Interviewer: The target is the sulfurtransferase complex subunit TusB from Vibrio, with this sequence: MLHLIKSSHALEEALLLCTASDAIVLLEEAVYAATSVHPLRSLLPKQGVYVLHADVLARGLESRLSTNIPIVDYHQLVDLTVEHSPSLTWS

The starting binder is a nanobody, numbered sequentially along its chain: QLQLVESGGGLVQAGGSMRLSCAASGSIRYYFMGWHRQAPGKQRELVAAINNGWTYYDDSVKGRFTISRDNTKNTVYLQMNSLKVEDTAVYYCARLSGSRLRAYYWGQGTQVTVSS

Predicted complex (target, then binder):
């Protein structure tokens, strides 16, 4: 299952339902959780977490991202939705 | 089309070091890039991968190999230290898919031979 997380508010709840085979994409305001100083950063799984570059760029966060979270573009996001079908969106 | 060109391979004694380079004809900035190797009579296997600062290493090379990249030169590197005879293989640069790290663009390969 792919979890599309659009807010930090929804992140803790989404993580309760996330299994080891699931993937997580941080979108919109949830991209702040990918920064190295964010309070919820330590709750993210060590693998299967991605951050959308467009939303990072829109918020000026490129230099603040944690180095251990891969950055993806929209083409790679489509690939993730195919690989991890079905998807669930958390606003 | 994306082209990947490996260089830096050759003959090295066990315990030695070698650095492989992979020059890409296009941007690598937001892609998973990696190195595979194929030993004689074996299947091609993923050795290391990188996206941003995120890295993956196969257990057989962890602590000895380091993957890195230079986005301004569109180049991926593999620093190989403490080389062993079992590291002898053709090493391939690749662009990989997201979560499964499956290669979909391949380089031509560079031979690494580790002698005892």
């Amino acid at each position: 299952m792919l979890h599309l997380i659009k807010s930090s508010h929804a992140l803790e709840e989404a993580l309760l339902l996330c299994t080891a085979s699931d993937a997580i994409v941080l979108l919109e305001e949830a991209v702040y959780a990918a920064t190295s100083v964010h309070p919820l950063r330590s709750l993210l799984p060590k693998q299967g977490v991605y951050v959308l570059h467009a939303d990072v760029l829109a918020r000026g966060l490129e230099s603040r991202l944690s180095t251990n979270i891969p950055i993806v573009d929209y083409h790679q996001l489509v690939d993730l939705t195919v690989e991890h079908s079905p998807s669930l969106t958390w606003s | 089309q994306l082209q990947l060109v490996e260089s830096g391979g050759g003959l090295v004694q066990a315990g030695g070091s070698m650095r492989l380079s992979c020059a890409a004809s296009g941007s690598i900035r937001y892609y998973f890039m990696g190195w595979h190797r194929q030993a004689p009579g074996k299947q091609r296997e993923l050795v290391a991968a990188i996206n941003n600062g995120w890295t993956y290493y196969d257990d057989s090379v962890k602590g000895r190999f380091t993957i890195s990249r230079d986005n301004t030169k569109n180049t991926v590197y593999l620093q190989m230290n403490s080389l062993k005879v079992e590291d002898t293989a053709v090493y391939y640069c690749a662009r990989l898919s997201g979560s499964r790290l499956r290669a979909y663009y391949w380089g031509q390969g560079t031979q690494v031979t580790v002698s005892s």

How does it sit on TusB?

Designer: Its position is uncertain, so no contacts can be assigned. All the structures and binding changes here are computed, not measured, with each outcome reflecting how a structure prediction model rates that variant's interface. Each variant is built on the best design so far, the incumbent, and compared with it.

Interviewer: What does R29→H + Y30→N in CDR1 do?

Designer: Predicted binding is weaker. A long, charged side chain and an aromatic one both become smaller polar groups, but neither design has a reliable placement, so contacts cannot explain the decline.

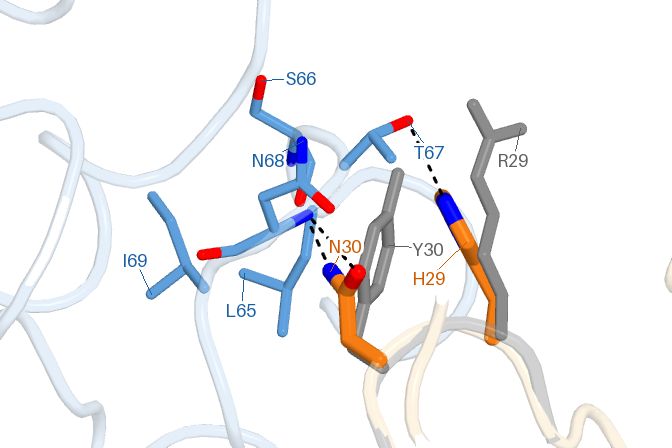
R29→H + Y30→N near target L65 to I69, with the old binder laid onto the new pose, old side chains gray, new ones orange and target residues blue. The close-ups each come from a single predicted structure, whose polar contacts are dashed; the text follows the consensus of the predictions, so the two can differ.

Interviewer: And Y30→H + W54→P?

Designer: This pair is predicted to weaken binding. Proline removes a large ring from CDR2 and restricts its backbone, but the pose remains unsettled, and the cost cannot be assigned to either substitution.

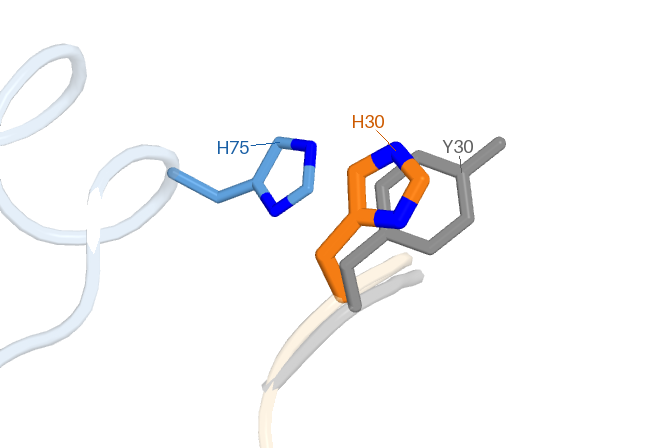
Y30→H near target H75, with the old binder laid onto the new pose.

Interviewer: What about G98→E in CDR3?

Designer: It is predicted to be damaging. Glutamate adds bulk and negative charge where glycine allows flexibility. Without a dependable pose, it is unclear which of these matters.

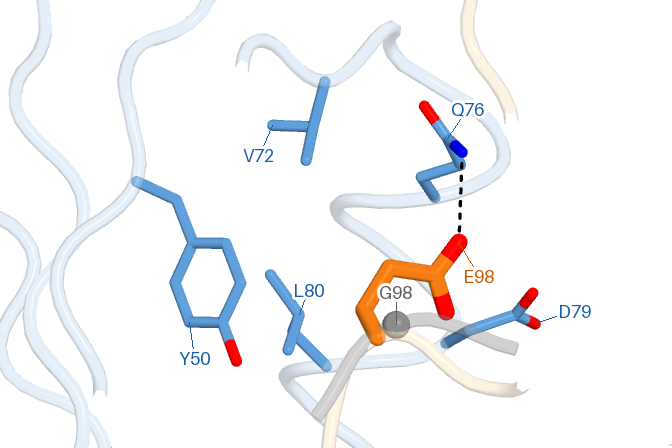
G98→E with target Y50, V72, Q76, D79 and L80.

Interviewer: How does Y104→R, also in CDR3, fare?

Designer: Predicted binding is stronger, and this variant becomes the incumbent. The nanobody now has a well-defined pose, in which its R104 forms a salt bridge with D79 on a target helix. Tyrosine cannot supply that positive charge, which plausibly helps anchor the loop.

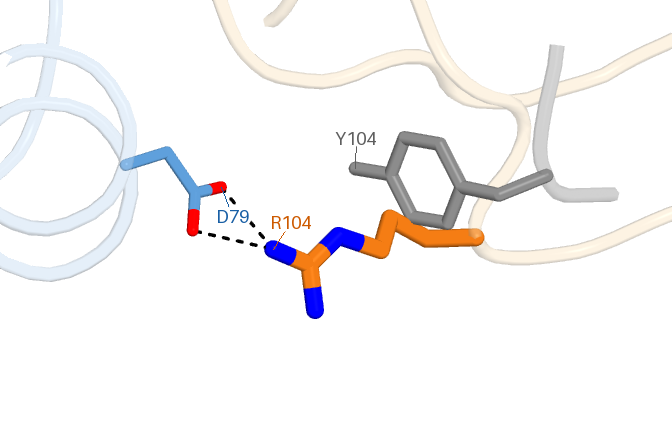
Y104→R beside target D79.

Interviewer: With R104 in place, what comes of W54→Y + S97→G?

Designer: The variant is expected to be a weaker binder. In the incumbent, W54 rests against target P70 and shares a backbone hydrogen bond with target T67, while S97 hydrogen-bonds to target D79. With a smaller ring and no serine hydroxyl, the placement becomes uncertain. Either change could be responsible.

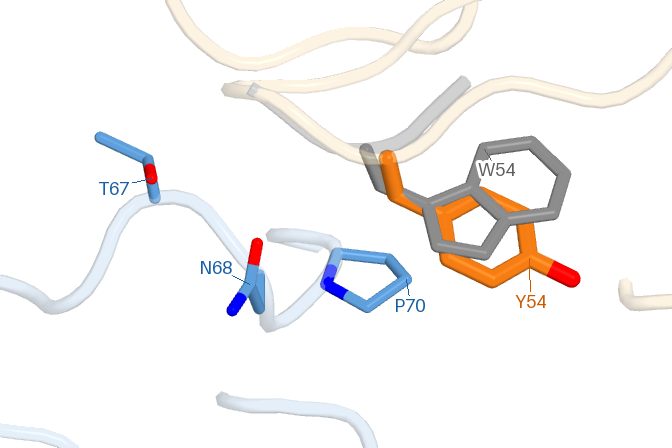
W54→Y with target T67, N68 and P70.

Interviewer: And Y30→F + N52→M?

Designer: Together they are predicted to weaken binding. Binder Y30 lies against target H53 and I71 and hydrogen-bonds to E62 and, through its backbone, Q76. Binder N52 bonds to the backbone of target I69 and touches I71. Both replacements remove polar groups, which may be why the pose is no longer well defined.

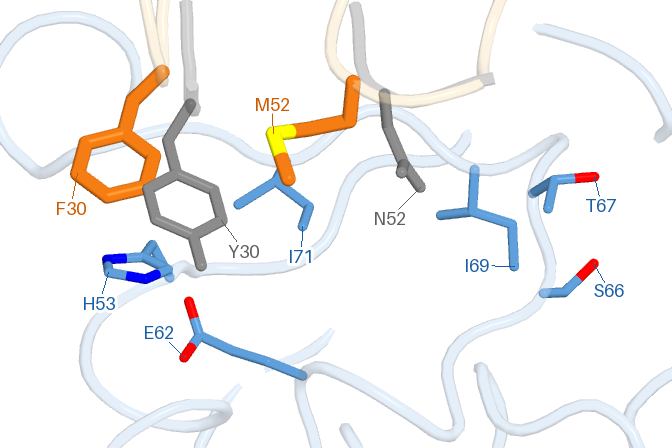
Y30→F + N52→M among target H53, E62, S66, T67, I69 and I71.

Interviewer: What happens with G53→D in CDR2?

Designer: Predicted binding is much weaker. Binder G53 makes a backbone-to-backbone hydrogen bond with T67 in a target loop, whereas the aspartate variant has no reliable placement. Such a close approach probably leaves little room for a charged side chain, or needs a backbone shape that suits glycine.

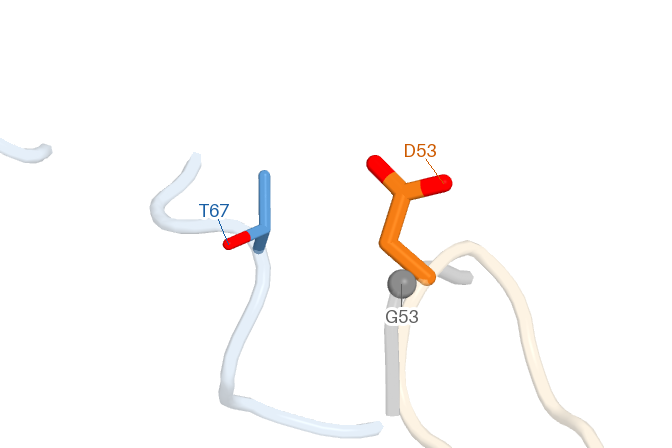
G53→D beside target T67.

Interviewer: What about Y56→K, further along CDR2?

Designer: It is predicted to be advantageous and is carried forward. Neither tyrosine nor lysine makes a consistent target contact here, so direct contacts do not explain the gain. Binder N52 newly leans against target T67, which may reflect a small adjustment of the loop.

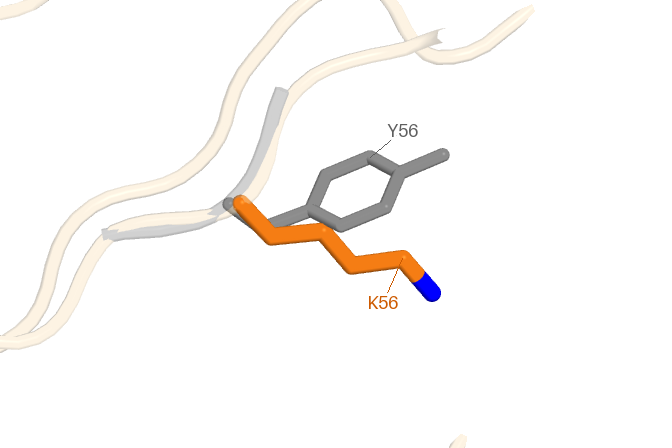
Y56→K, with no target residue close enough to draw.

Interviewer: How does N52→G + S99→L compare?

Designer: It is expected to be a far weaker binder. The incumbent's N52 hydrogen-bonds to the target backbone at S66 and I69 and touches T67 and I71. Its S99, in CDR3, hydrogen-bonds to target E83 and H84. The variant lacks both polar side chains and cannot be placed with confidence, but the pair does not reveal which loss matters more.

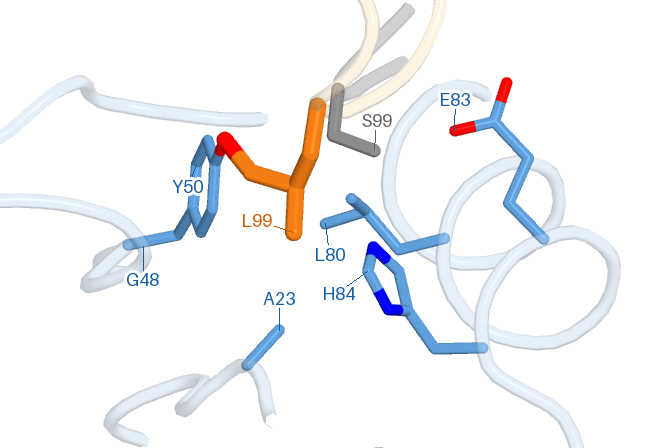
S99→L in the paired variant, near target Y50, L80, E83 and H84.

Interviewer: And S99→L alone?

Designer: By itself it is predicted to be severely damaging. Binder S99 bonds to target E83 through both backbone and side chain, as well as to H84, and with leucine the pose becomes uncertain. A small hydroxyl seems to suit this polar patch of helix far better than a branched hydrocarbon. The separate cost of N52→G remains unknown.

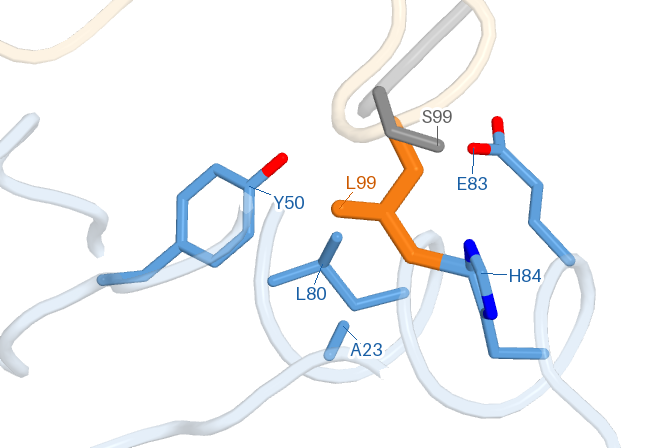
S99→L with target A23, Y50, L80, E83 and H84.

Interviewer: What does Y30→F + S99→L give?

Designer: Predicted binding is again much weaker, though this time there is a pose to read. Binder L99 nestles against target Y50, L80 and H84 but makes none of serine's hydrogen bonds. Binder F30 touches target H53 and I71, without Y30's backbone bond to Q76. Bonds from binder Y31 to target D73 and binder S97 to target D79 also disappear. The added packing apparently cannot replace this polar network.

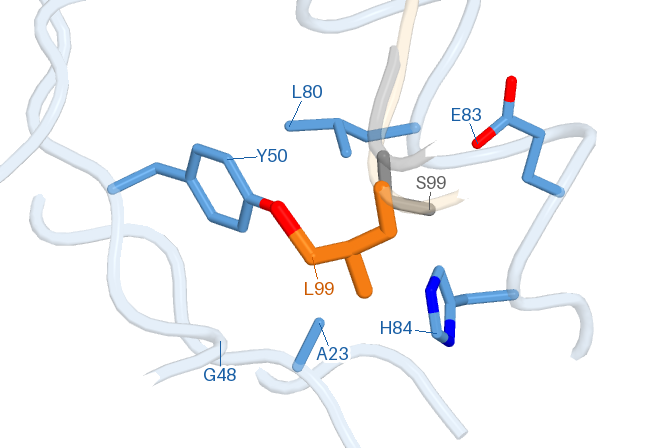
S99→L in the variant that also carries F30, near target G48, Y50, L80, E83 and H84.

Interviewer: What about S99→Y?

Designer: It is predicted to weaken binding sharply. The ring lies against target Y50, E83 and H84, but the hydrogen bonds to E83 and H84 are gone. Tyrosine has a hydroxyl too, so taken with leucine, this suggests that the position needs a small side chain with its polar group close to the backbone.

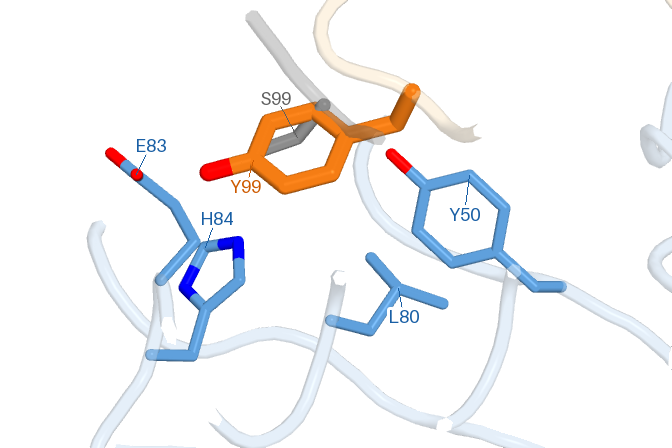
S99→Y with target Y50, L80, E83 and H84.

Interviewer: How does R29→S + S97→N fare?

Designer: This variant is expected to be a stronger binder and becomes the incumbent. Binder R29 has no lasting target contact, and S29 only grazes target I71. Binder N97 keeps serine's hydrogen bond to target D79, while Y30 gains contact with target D73. These modest differences do not show which substitution supplies the benefit.

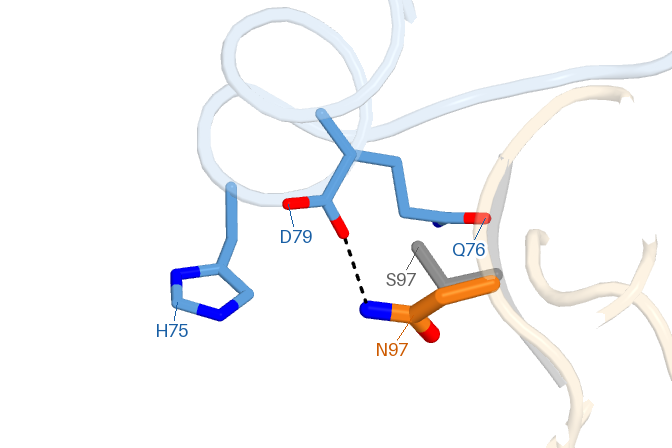
S97→N with target H75, Q76 and D79.

Interviewer: And N52→R on that design?

Designer: Predicted binding is weaker. Arginine keeps the bond to the backbone of target S66 and the contact with I71, and reaches L65. However, it gives up the bond to I69 and the contact with T67, and binder Y30 loses its packing against target D73. Asparagine's compact amide seems better suited to bridging the backbone groups of this loop.

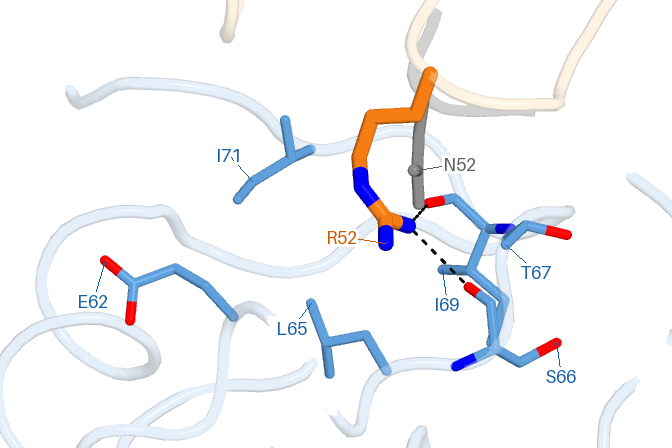
N52→R among target E62, L65, S66, T67, I69 and I71.

Interviewer: What comes of N52→T + G53→Y?

Designer: The combination is predicted to be highly damaging. The incumbent's N52 and G53 hold the target backbone at S66, T67 and I69, while the variant has no trustworthy placement. Threonine may be too short to make the same bonds and tyrosine too bulky to fit, though their effects cannot be separated.

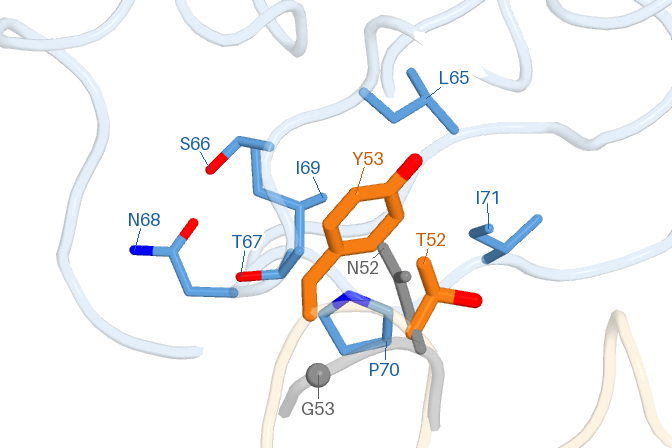
N52→T + G53→Y beside target L65 to I71, with the variant laid onto the earlier design's pose.

Interviewer: What about Y30→I + N97→S?

Designer: The pair is predicted to strengthen binding, and both are carried forward. Binder I30 keeps the packing against target H53 and I71 and the backbone bond to Q76, though it no longer touches D73. The restored S97 still bonds to target D79, and the backbone of binder R100 gains a hydrogen bond to target E83. An aromatic ring thus appears unnecessary at position 30, but neither substitution can be credited alone.

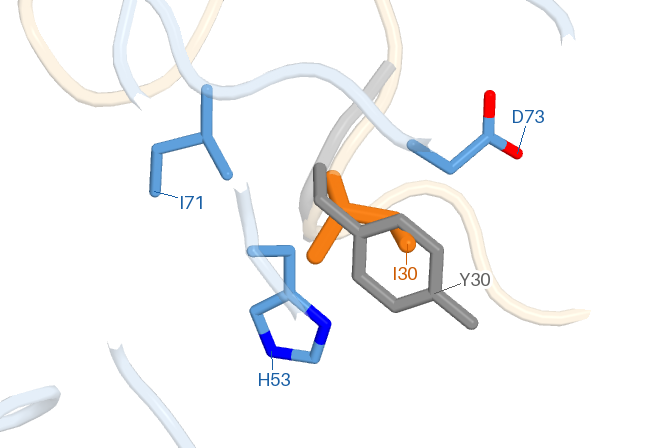
Y30→I with target H53, I71 and D73.

Interviewer: And R100→F in CDR3?

Designer: That variant is expected to be a weaker binder. Binder R100 rests against target E83 and bonds to it through its backbone, whereas F100 makes no consistent contact. Binder G98 gains a backbone bond to target D79, but S97 loses its bond to that aspartate, and S99 its backbone bond to E83. Arginine may help position the whole loop beside this acidic helix.

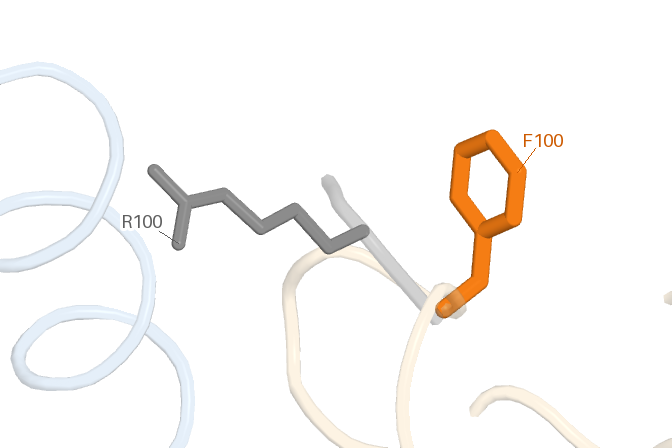
R100→F, with the old binder laid onto the new pose and no target residue near enough to draw.

Interviewer: Which design ranks best overall?

Designer: The one carrying R29→S + Y30→I + Y56→K + Y104→R, with position 97 back at serine. Its predicted binding is far stronger than the starting design's, and its interface is modelled with confidence.

Its sequence is: QLQLVESGGGLVQAGGSMRLSCAASGSISIYFMGWHRQAPGKQRELVAAINNGWTKYDDSVKGRFTISRDNTKNTVYLQMNSLKVEDTAVYYCARLSGSRLRARYWGQGTQVTVSS

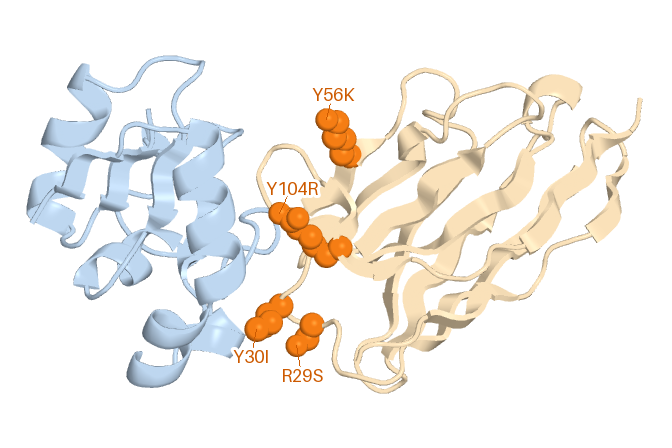
The whole final complex, with TusB pale blue, the nanobody pale orange and the side chains that differ from the start as orange spheres.

Interviewer: So what does this target want from a binder?

Designer: The predictions favor a polar, positively charged CDR3 against the target's helical D79, E83 and H84. That means arginine at binder position 104 for the salt bridge, a compact hydrogen-bonding residue at 97, serine at 99 and arginine at 100.

Along the target loop from S66 to I71, they favor a close fit by CDR2. Binder N51 and N52 bond to the exposed backbone, G53 and W54 pair their backbones with target T67, and W54 covers target P70. In CDR1, isoleucine at 30 is enough to pack against target H53 and I71, while Y31 bonds to target D73 and F32 lies against target Y50 and P70. Lysine is preferred to tyrosine at 56, though no direct contact explains why.

They disfavor bulky side chains at binder position 99, acidic replacements for the glycines at 53 and 98, arginine at 52 and phenylalanine at 100. On this surface, trading close hydrogen bonds for extra packing is predicted to be a poor exchange.